Client: The target is signal recognition particle 19 kDa protein from an Archaeoglobi archaeon: MSEMIVYPAYIDATLKKSEGRYIAKRHAVPDPTVEEMMRAAENLGILIEVEREKAYPRQWWKKGRLRVKKTKSKGVVLREIAEEIRKMRAQRS

The starting nanobody, numbered sequentially along its chain, is: EVQLLESGGGLVQAGDSLRLSCAASGRTFSTYGFGWFRQAPGKEREFVAAIMRSGVLKYYADSVKGRFTISRDNAKNTVYLQMNSLKPEDTAIYYCAALRYLVDDSYLRESSYDYWGQGTQVTVSS

Modelled complex:
């Protein structure tokens, strides 16, 4: 089974591609949290692991990462996660 | 449609352990998350623990954290609740329920669960 790592930066509409955004800004979401991303990956059925990495002195803007099943191309998987976050944000009341 | 059947309840003394099982019949066990709820006499049913479809995301009520462990075995279509260090306050009917979709803290709400078991009695004597 193919796997991939997903960082919040990859889908963050507030970042430039030079800062880590992987997908086009129009497909991204502003300020995604690892909590939102793990729920999105869970609902999509692709979540493998959530890595919060408190053992490393990482810069706080990283805020963890996910390991997910790579069921489609990297860009498609990332766009699906972002779209699921948009759906979840729209359902909040 | 999913049918859920809880087992493993019984009468034990404070400090004892019990393992509850929730056997799911029907197809697509792997697409559901599951929750355990409990209802003591004269009280409203309350959330105990939940495990999502991947088995990665698990949630516990504060009153059971560190004592109860939820797990799932997709090969056996079964969800487990390991209950350690039982207290008289844990006395209740325990219900298993199936959840299709996770939004924020929807695992806490009974209305988020589509299917429910009939319950199994756990009694903890002092």

Consultant: All structures, and all verdicts on whether binding rises, falls or holds, are computed rather than measured.

Client: The first trial is S to T at binder position 54, in CDR2, where serine hydrogen-bonds to target E42 through backbone and side chain. Is predicted binding any poorer?

Consultant: No, it is predicted to be stronger, and this becomes the working design. Threonine keeps those bonds and rests against target E42 and G45, so its extra methyl probably improves the fit.

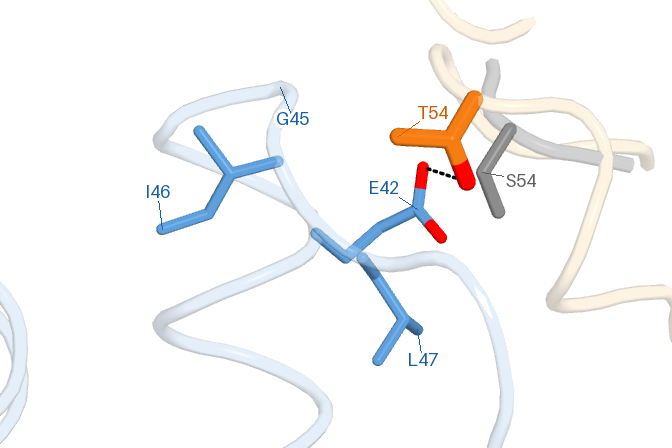
S to T at position 54, with the old side chain gray, the new orange, and target E42, G45, I46 and L47 blue. The close-ups each come from a single predicted structure, whose polar contacts are dashed; a bond that most other predictions lack is treated as absent in the text.

Client: In CDR3, binder L102 touches target R39, and its backbone bonds to N43. Would L to M at position 102 strengthen the grip?

Consultant: No, modelled binding stays roughly level, so leucine remains. Methionine keeps those contacts and reaches target E42, apparently adding little.

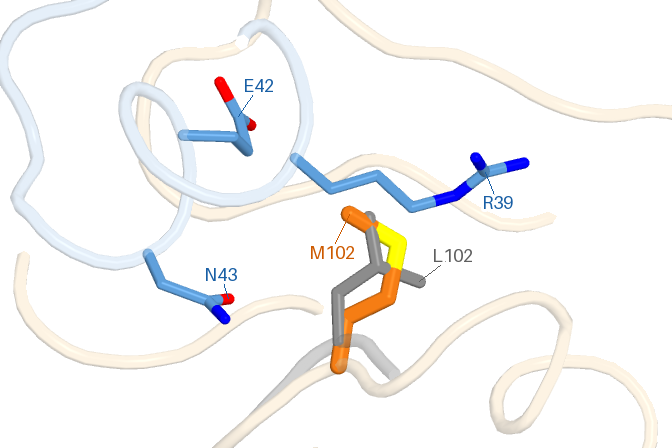
L to M at position 102, beside target R39, E42 and N43.

Client: At that same leucine, is L to W at position 102 a gain or a loss?

Consultant: A predicted loss. Tryptophan also reaches target E42, while binder D104 trades its backbone bond to target R39 for a salt bridge. The bulky ring may displace the loop.

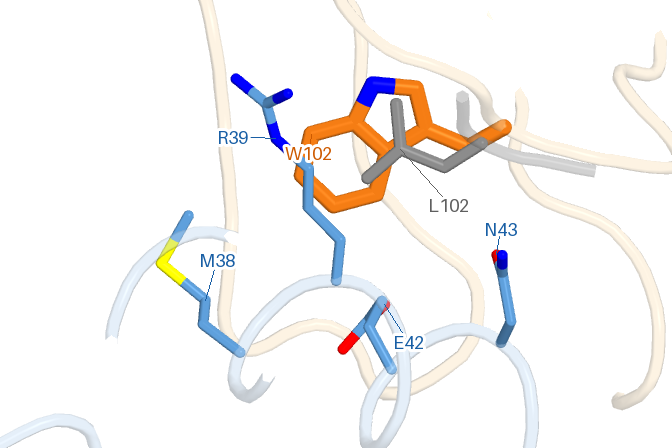
L to W at position 102, beside target M38, R39, E42 and N43.

Client: Binder R53 touches target G45, hydrogen-bonds to the N43 backbone, and uses its own backbone to bond to E42. Does R to V at position 53 favour binding or disfavour it?

Consultant: The prediction disfavours it. Only the backbone bond to target E42 survives; valine is presumably too short and nonpolar for the rest.

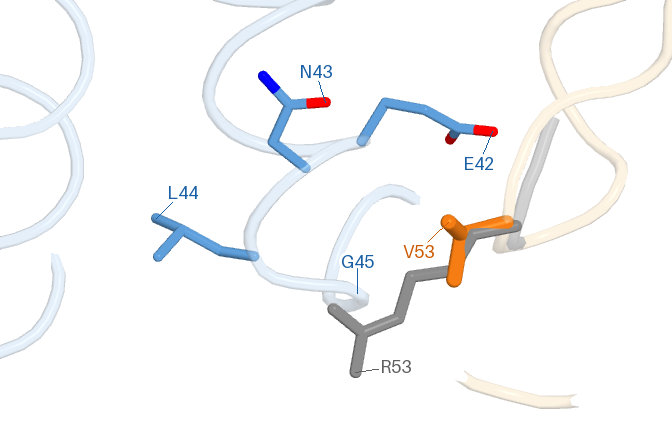
R to V at position 53, beside target E42, N43 and G45.

Client: Binder Y101 lies against target N43, E84 and M88, hydrogen-bonding to E84. With Y to R at position 101, is binding less or more avid?

Consultant: More avid, as computed, and the replacement joins the working design. Arginine leaves target M88 but still touches N43, forms a salt bridge with E84 and hydrogen-bonds to Q91. Pairing opposite charges likely helps.

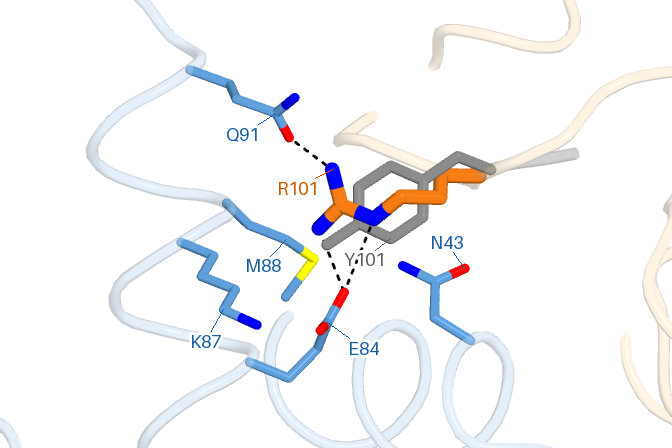
Y to R at position 101, beside target N43, E84, M88 and Q91.

Client: Returning to the arginine beside target E42, N43 and G45, would R to K at position 53 outcompete the working design?

Consultant: Plausibly not; they are predicted to be evenly matched, so arginine stays. Lysine preserves the hydrogen bonds and leans on target E42 and N43 instead of G45. Another long, positive donor seems to suffice.

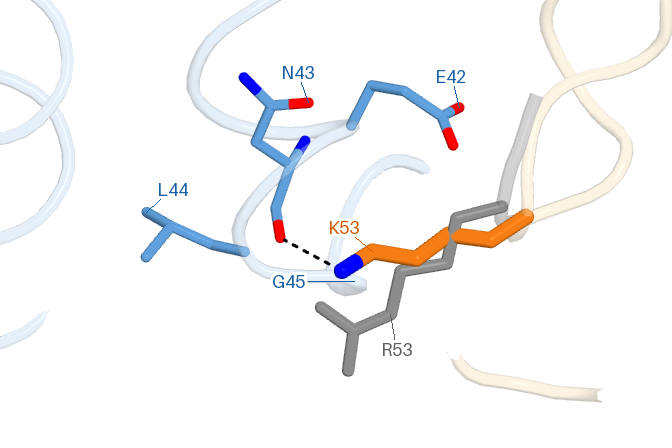
R to K at position 53, beside target E42, N43 and G45.

Client: This trial pairs R to Y at position 53 with L to Y at position 102, replacing residues that both bond to target N43. Is binding poorer?

Consultant: Yes, far poorer by prediction, and no reliable binding arrangement emerges. The rings may crowd the interface, but their effects cannot be separated.

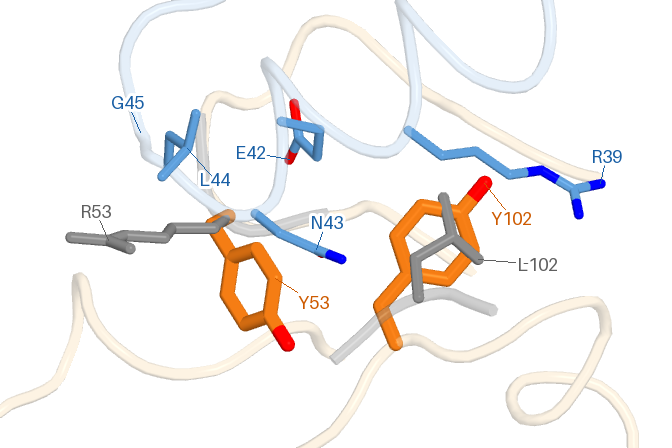
R to Y at position 53 and L to Y at position 102, beside target R39, E42, N43 and G45.

Client: Binder L57 touches target M38, E42 and L47. Binder D104 forms a salt bridge with target R92 and a backbone bond to R39. Would L to R at position 57 plus D to I at position 104 strengthen the grip?

Consultant: No, the modelled grip weakens greatly, and the binder's placement is uncertain. Adding charge at a largely greasy patch could hurt, as could removing the salt bridge.

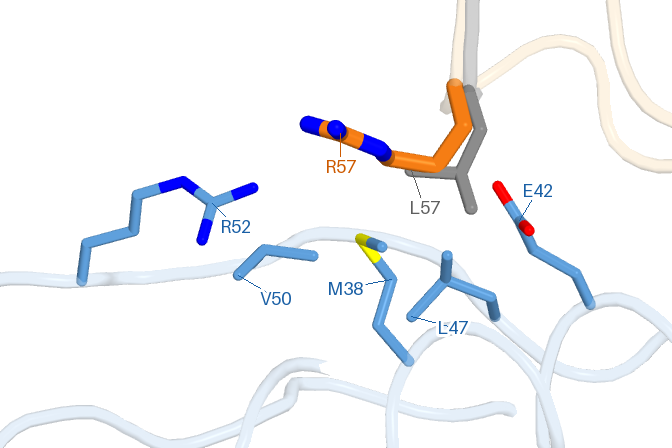
L to R at position 57, beside target M38, E42 and L47.

Client: Binder V56 rests on target L47 and I48. Is V to F at position 56 a gain or a loss?

Consultant: A large predicted loss. Phenylalanine keeps those neighbours and adds target E49 and V50, so the contacts do not explain it. Perhaps the ring is too big to sit comfortably.

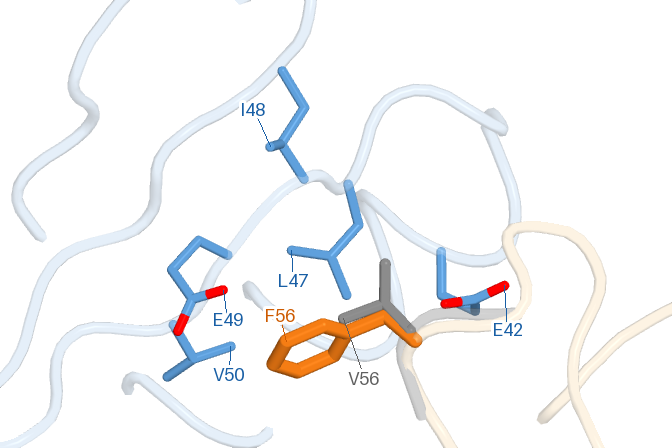
V to F at position 56, beside target L47, I48, E49 and V50.

Client: Binder T54 bonds to target E42, and binder D104 to target R39 and R92. Does T to Y at position 54 with D to W at position 104 favour binding or disfavour it?

Consultant: The prediction strongly disfavours it and offers no dependable structure. Added bulk or the lost negative charge could be responsible.

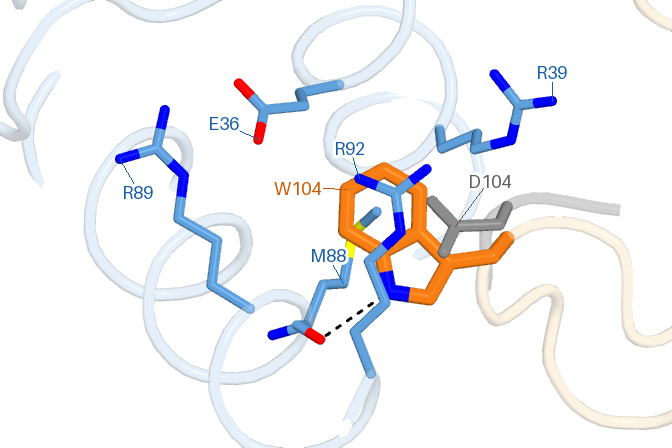
D to W at position 104, beside target R39, M88 and R92.

Client: Binder G55 only grazes target E42. With G to T at position 55, is binding less or more avid?

Consultant: Less avid, as modelled. Threonine finds no lasting contact with the target, and the CDR2 turn may need glycine's backbone freedom.

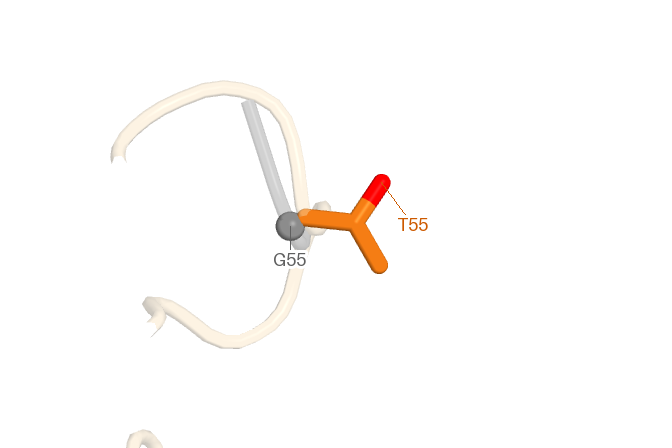
G to T at position 55, with no target residue near enough to draw.

Client: Would T to Y at position 54 plus L to F at position 102 outcompete the working design? The threonine sits against target E42 and G45, the leucine against R39.

Consultant: No, it is expected to lose heavily, and its position on the target is unresolved. Both sites may be too tight for rings, though this trial isolates neither.

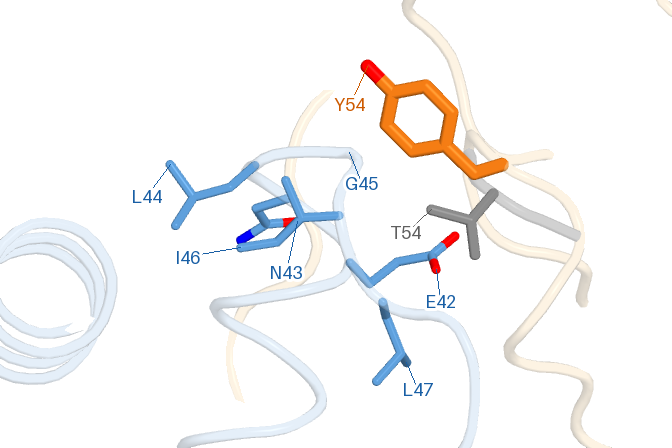
T to Y at position 54, beside target E42, G45 and L47.

Client: Binder V103 contacts target M88 and Q91. Does V to F at position 103 make binding poorer?

Consultant: Yes, that is the prediction. Phenylalanine keeps target M88 but loses Q91, suggesting that compact valine fits this helix better.

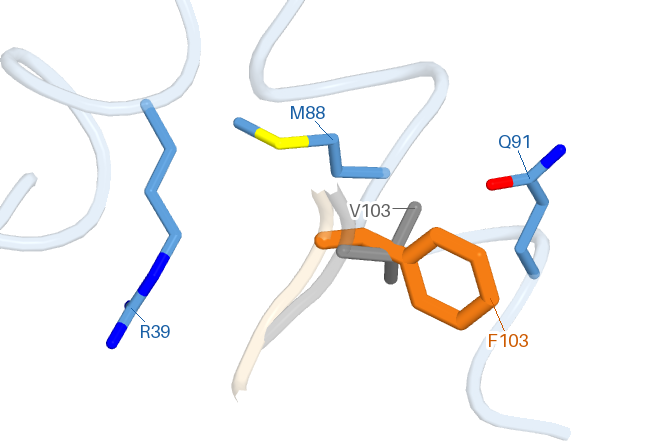
V to F at position 103, beside target R39, M88 and Q91.

Client: Would L to F at position 102 alone, where leucine meets target R39 and N43, strengthen the grip?

Consultant: No, the computed grip is far weaker. Phenylalanine adds contact with target E42 and binder D104 gains a salt bridge to target R39, but binder R101 loses its bond to target Q91. As with tryptophan, a rigid ring may disturb neighbouring CDR3 residues.

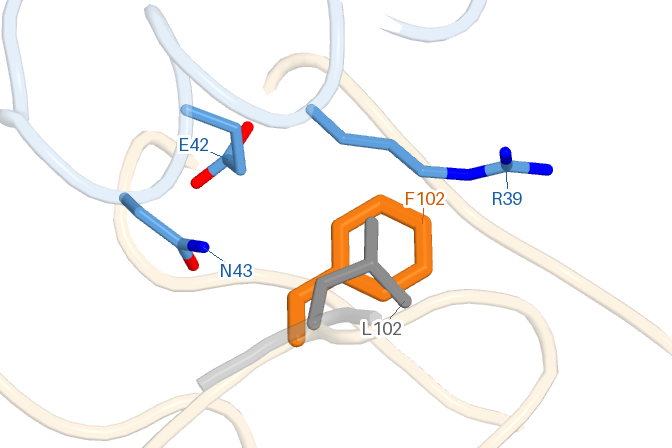
L to F at position 102, beside target R39, E42 and N43.

Client: Take L to F at position 102 with D to N at position 104, whose aspartate pairs with target R92. Gain or loss?

Consultant: A predicted loss against the working design. Phenylalanine retains leucine's contacts, while neutral asparagine merely brushes target R39, M88 and R92. The contacts do not explain why this setback is milder than with phenylalanine alone.

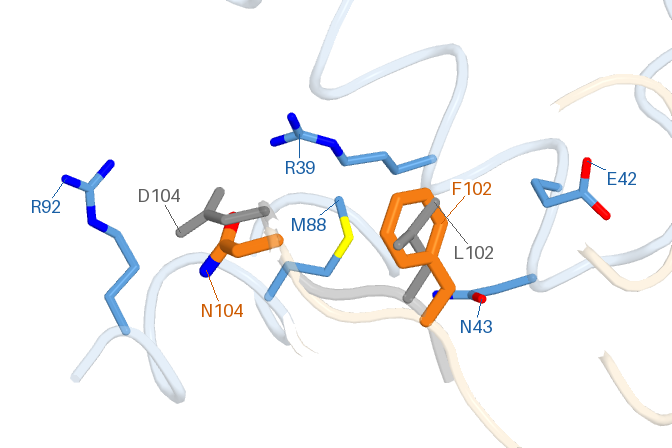
L to F at position 102 and D to N at position 104, beside target R39, N43, M88 and R92.

Client: Does L to V at position 57, where leucine meets target M38, E42 and L47, favour binding or disfavour it?

Consultant: Neither, by prediction, so leucine stays. Valine loses target L47 but gains a backbone bond to E42. Binder T54 now touches target L47, and binder D104 swaps its backbone bond to target R39 for a salt bridge. These shifts may cancel out.

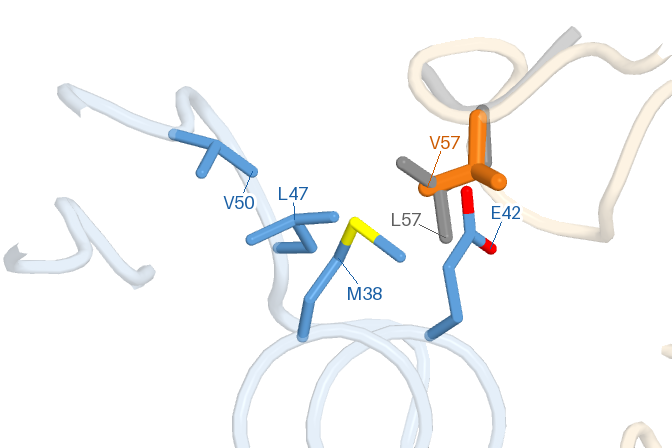
L to V at position 57, beside target M38, E42 and L47.

Client: At that same leucine, does L to P at position 57 make binding less or more avid?

Consultant: Far less avid, as computed. Proline touches the same target residues as leucine, so the cause may lie in its constrained backbone and missing amide hydrogen.

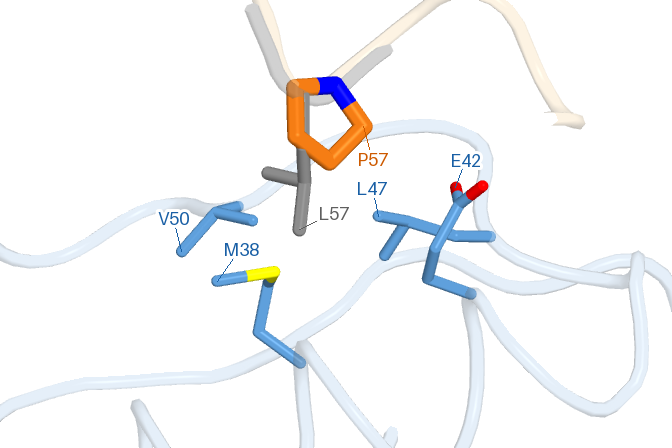
L to P at position 57, beside target M38, E42 and L47.

Client: Would R to K at position 53 plus L to M at position 102 outcompete the working design? The arginine meets target E42, N43 and G45, the leucine R39 and N43.

Consultant: Yes, it is predicted to, and both replacements are kept, although each was about neutral in its earlier trial. The hydrogen bonds persist, lysine lies against target N43 and G45, and methionine against R39 and E42. These flexible chains may settle better together around the same helix.

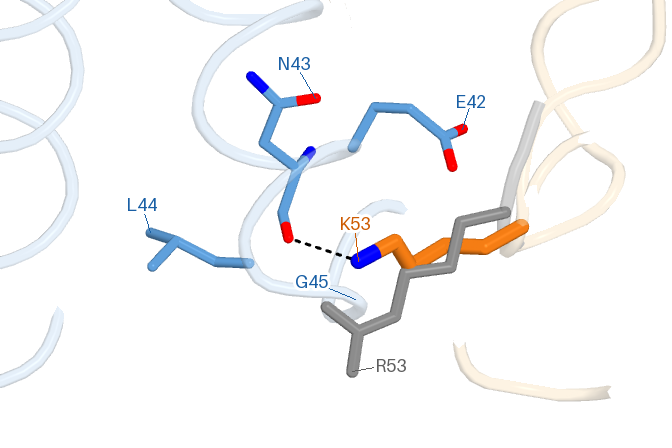
R to K at position 53, beside target E42, N43 and G45.

Client: Which design is best overall?

Consultant: The one carrying S to T at position 54, Y to R at position 101, R to K at position 53 and L to M at position 102. It is predicted to bind far better than the starting nanobody, with a confidently modelled interface: EVQLLESGGGLVQAGDSLRLSCAASGRTFSTYGFGWFRQAPGKEREFVAAIMKTGVLKYYADSVKGRFTISRDNAKNTVYLQMNSLKPEDTAIYYCAALRRMVDDSYLRESSYDYWGQGTQVTVSS

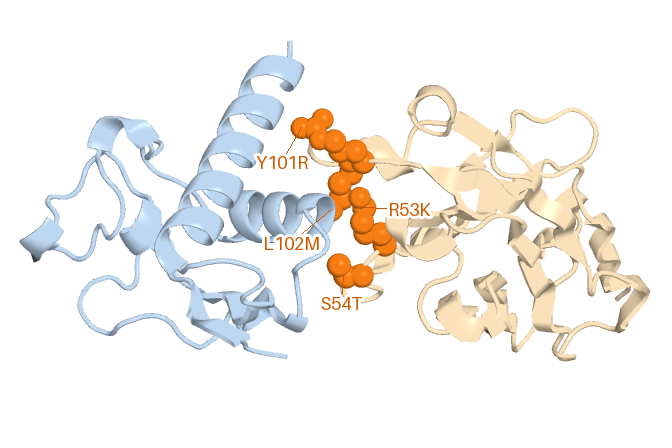
The final complex, with the target pale blue, the binder pale orange and the changed side chains as orange spheres.

Client: What does this target want from a binder?

Consultant: The predictions favour CDR2 gathered around target E42. On the binder, that means M52 alongside it, a long, positive donor at 53, threonine's hydroxyl and methyl at 54, and glycine at 55. Modest aliphatic side chains at 56 and 57 cover target M38, L47 and I48.

In CDR3 they favour complementary charges, with arginine at 101 facing target E84 and aspartate at 104 facing target R92. Between them belong a flexible, nonaromatic residue at 102, preferably methionine together with lysine at 53, and compact valine at 103.

They argue against valine at 53, proline at 57 and aromatic rings at 56, 102 or 103. Rings at 53 or 54, arginine at 57 and removing the charge at 104 also look unfavourable, though that evidence comes only from paired replacements.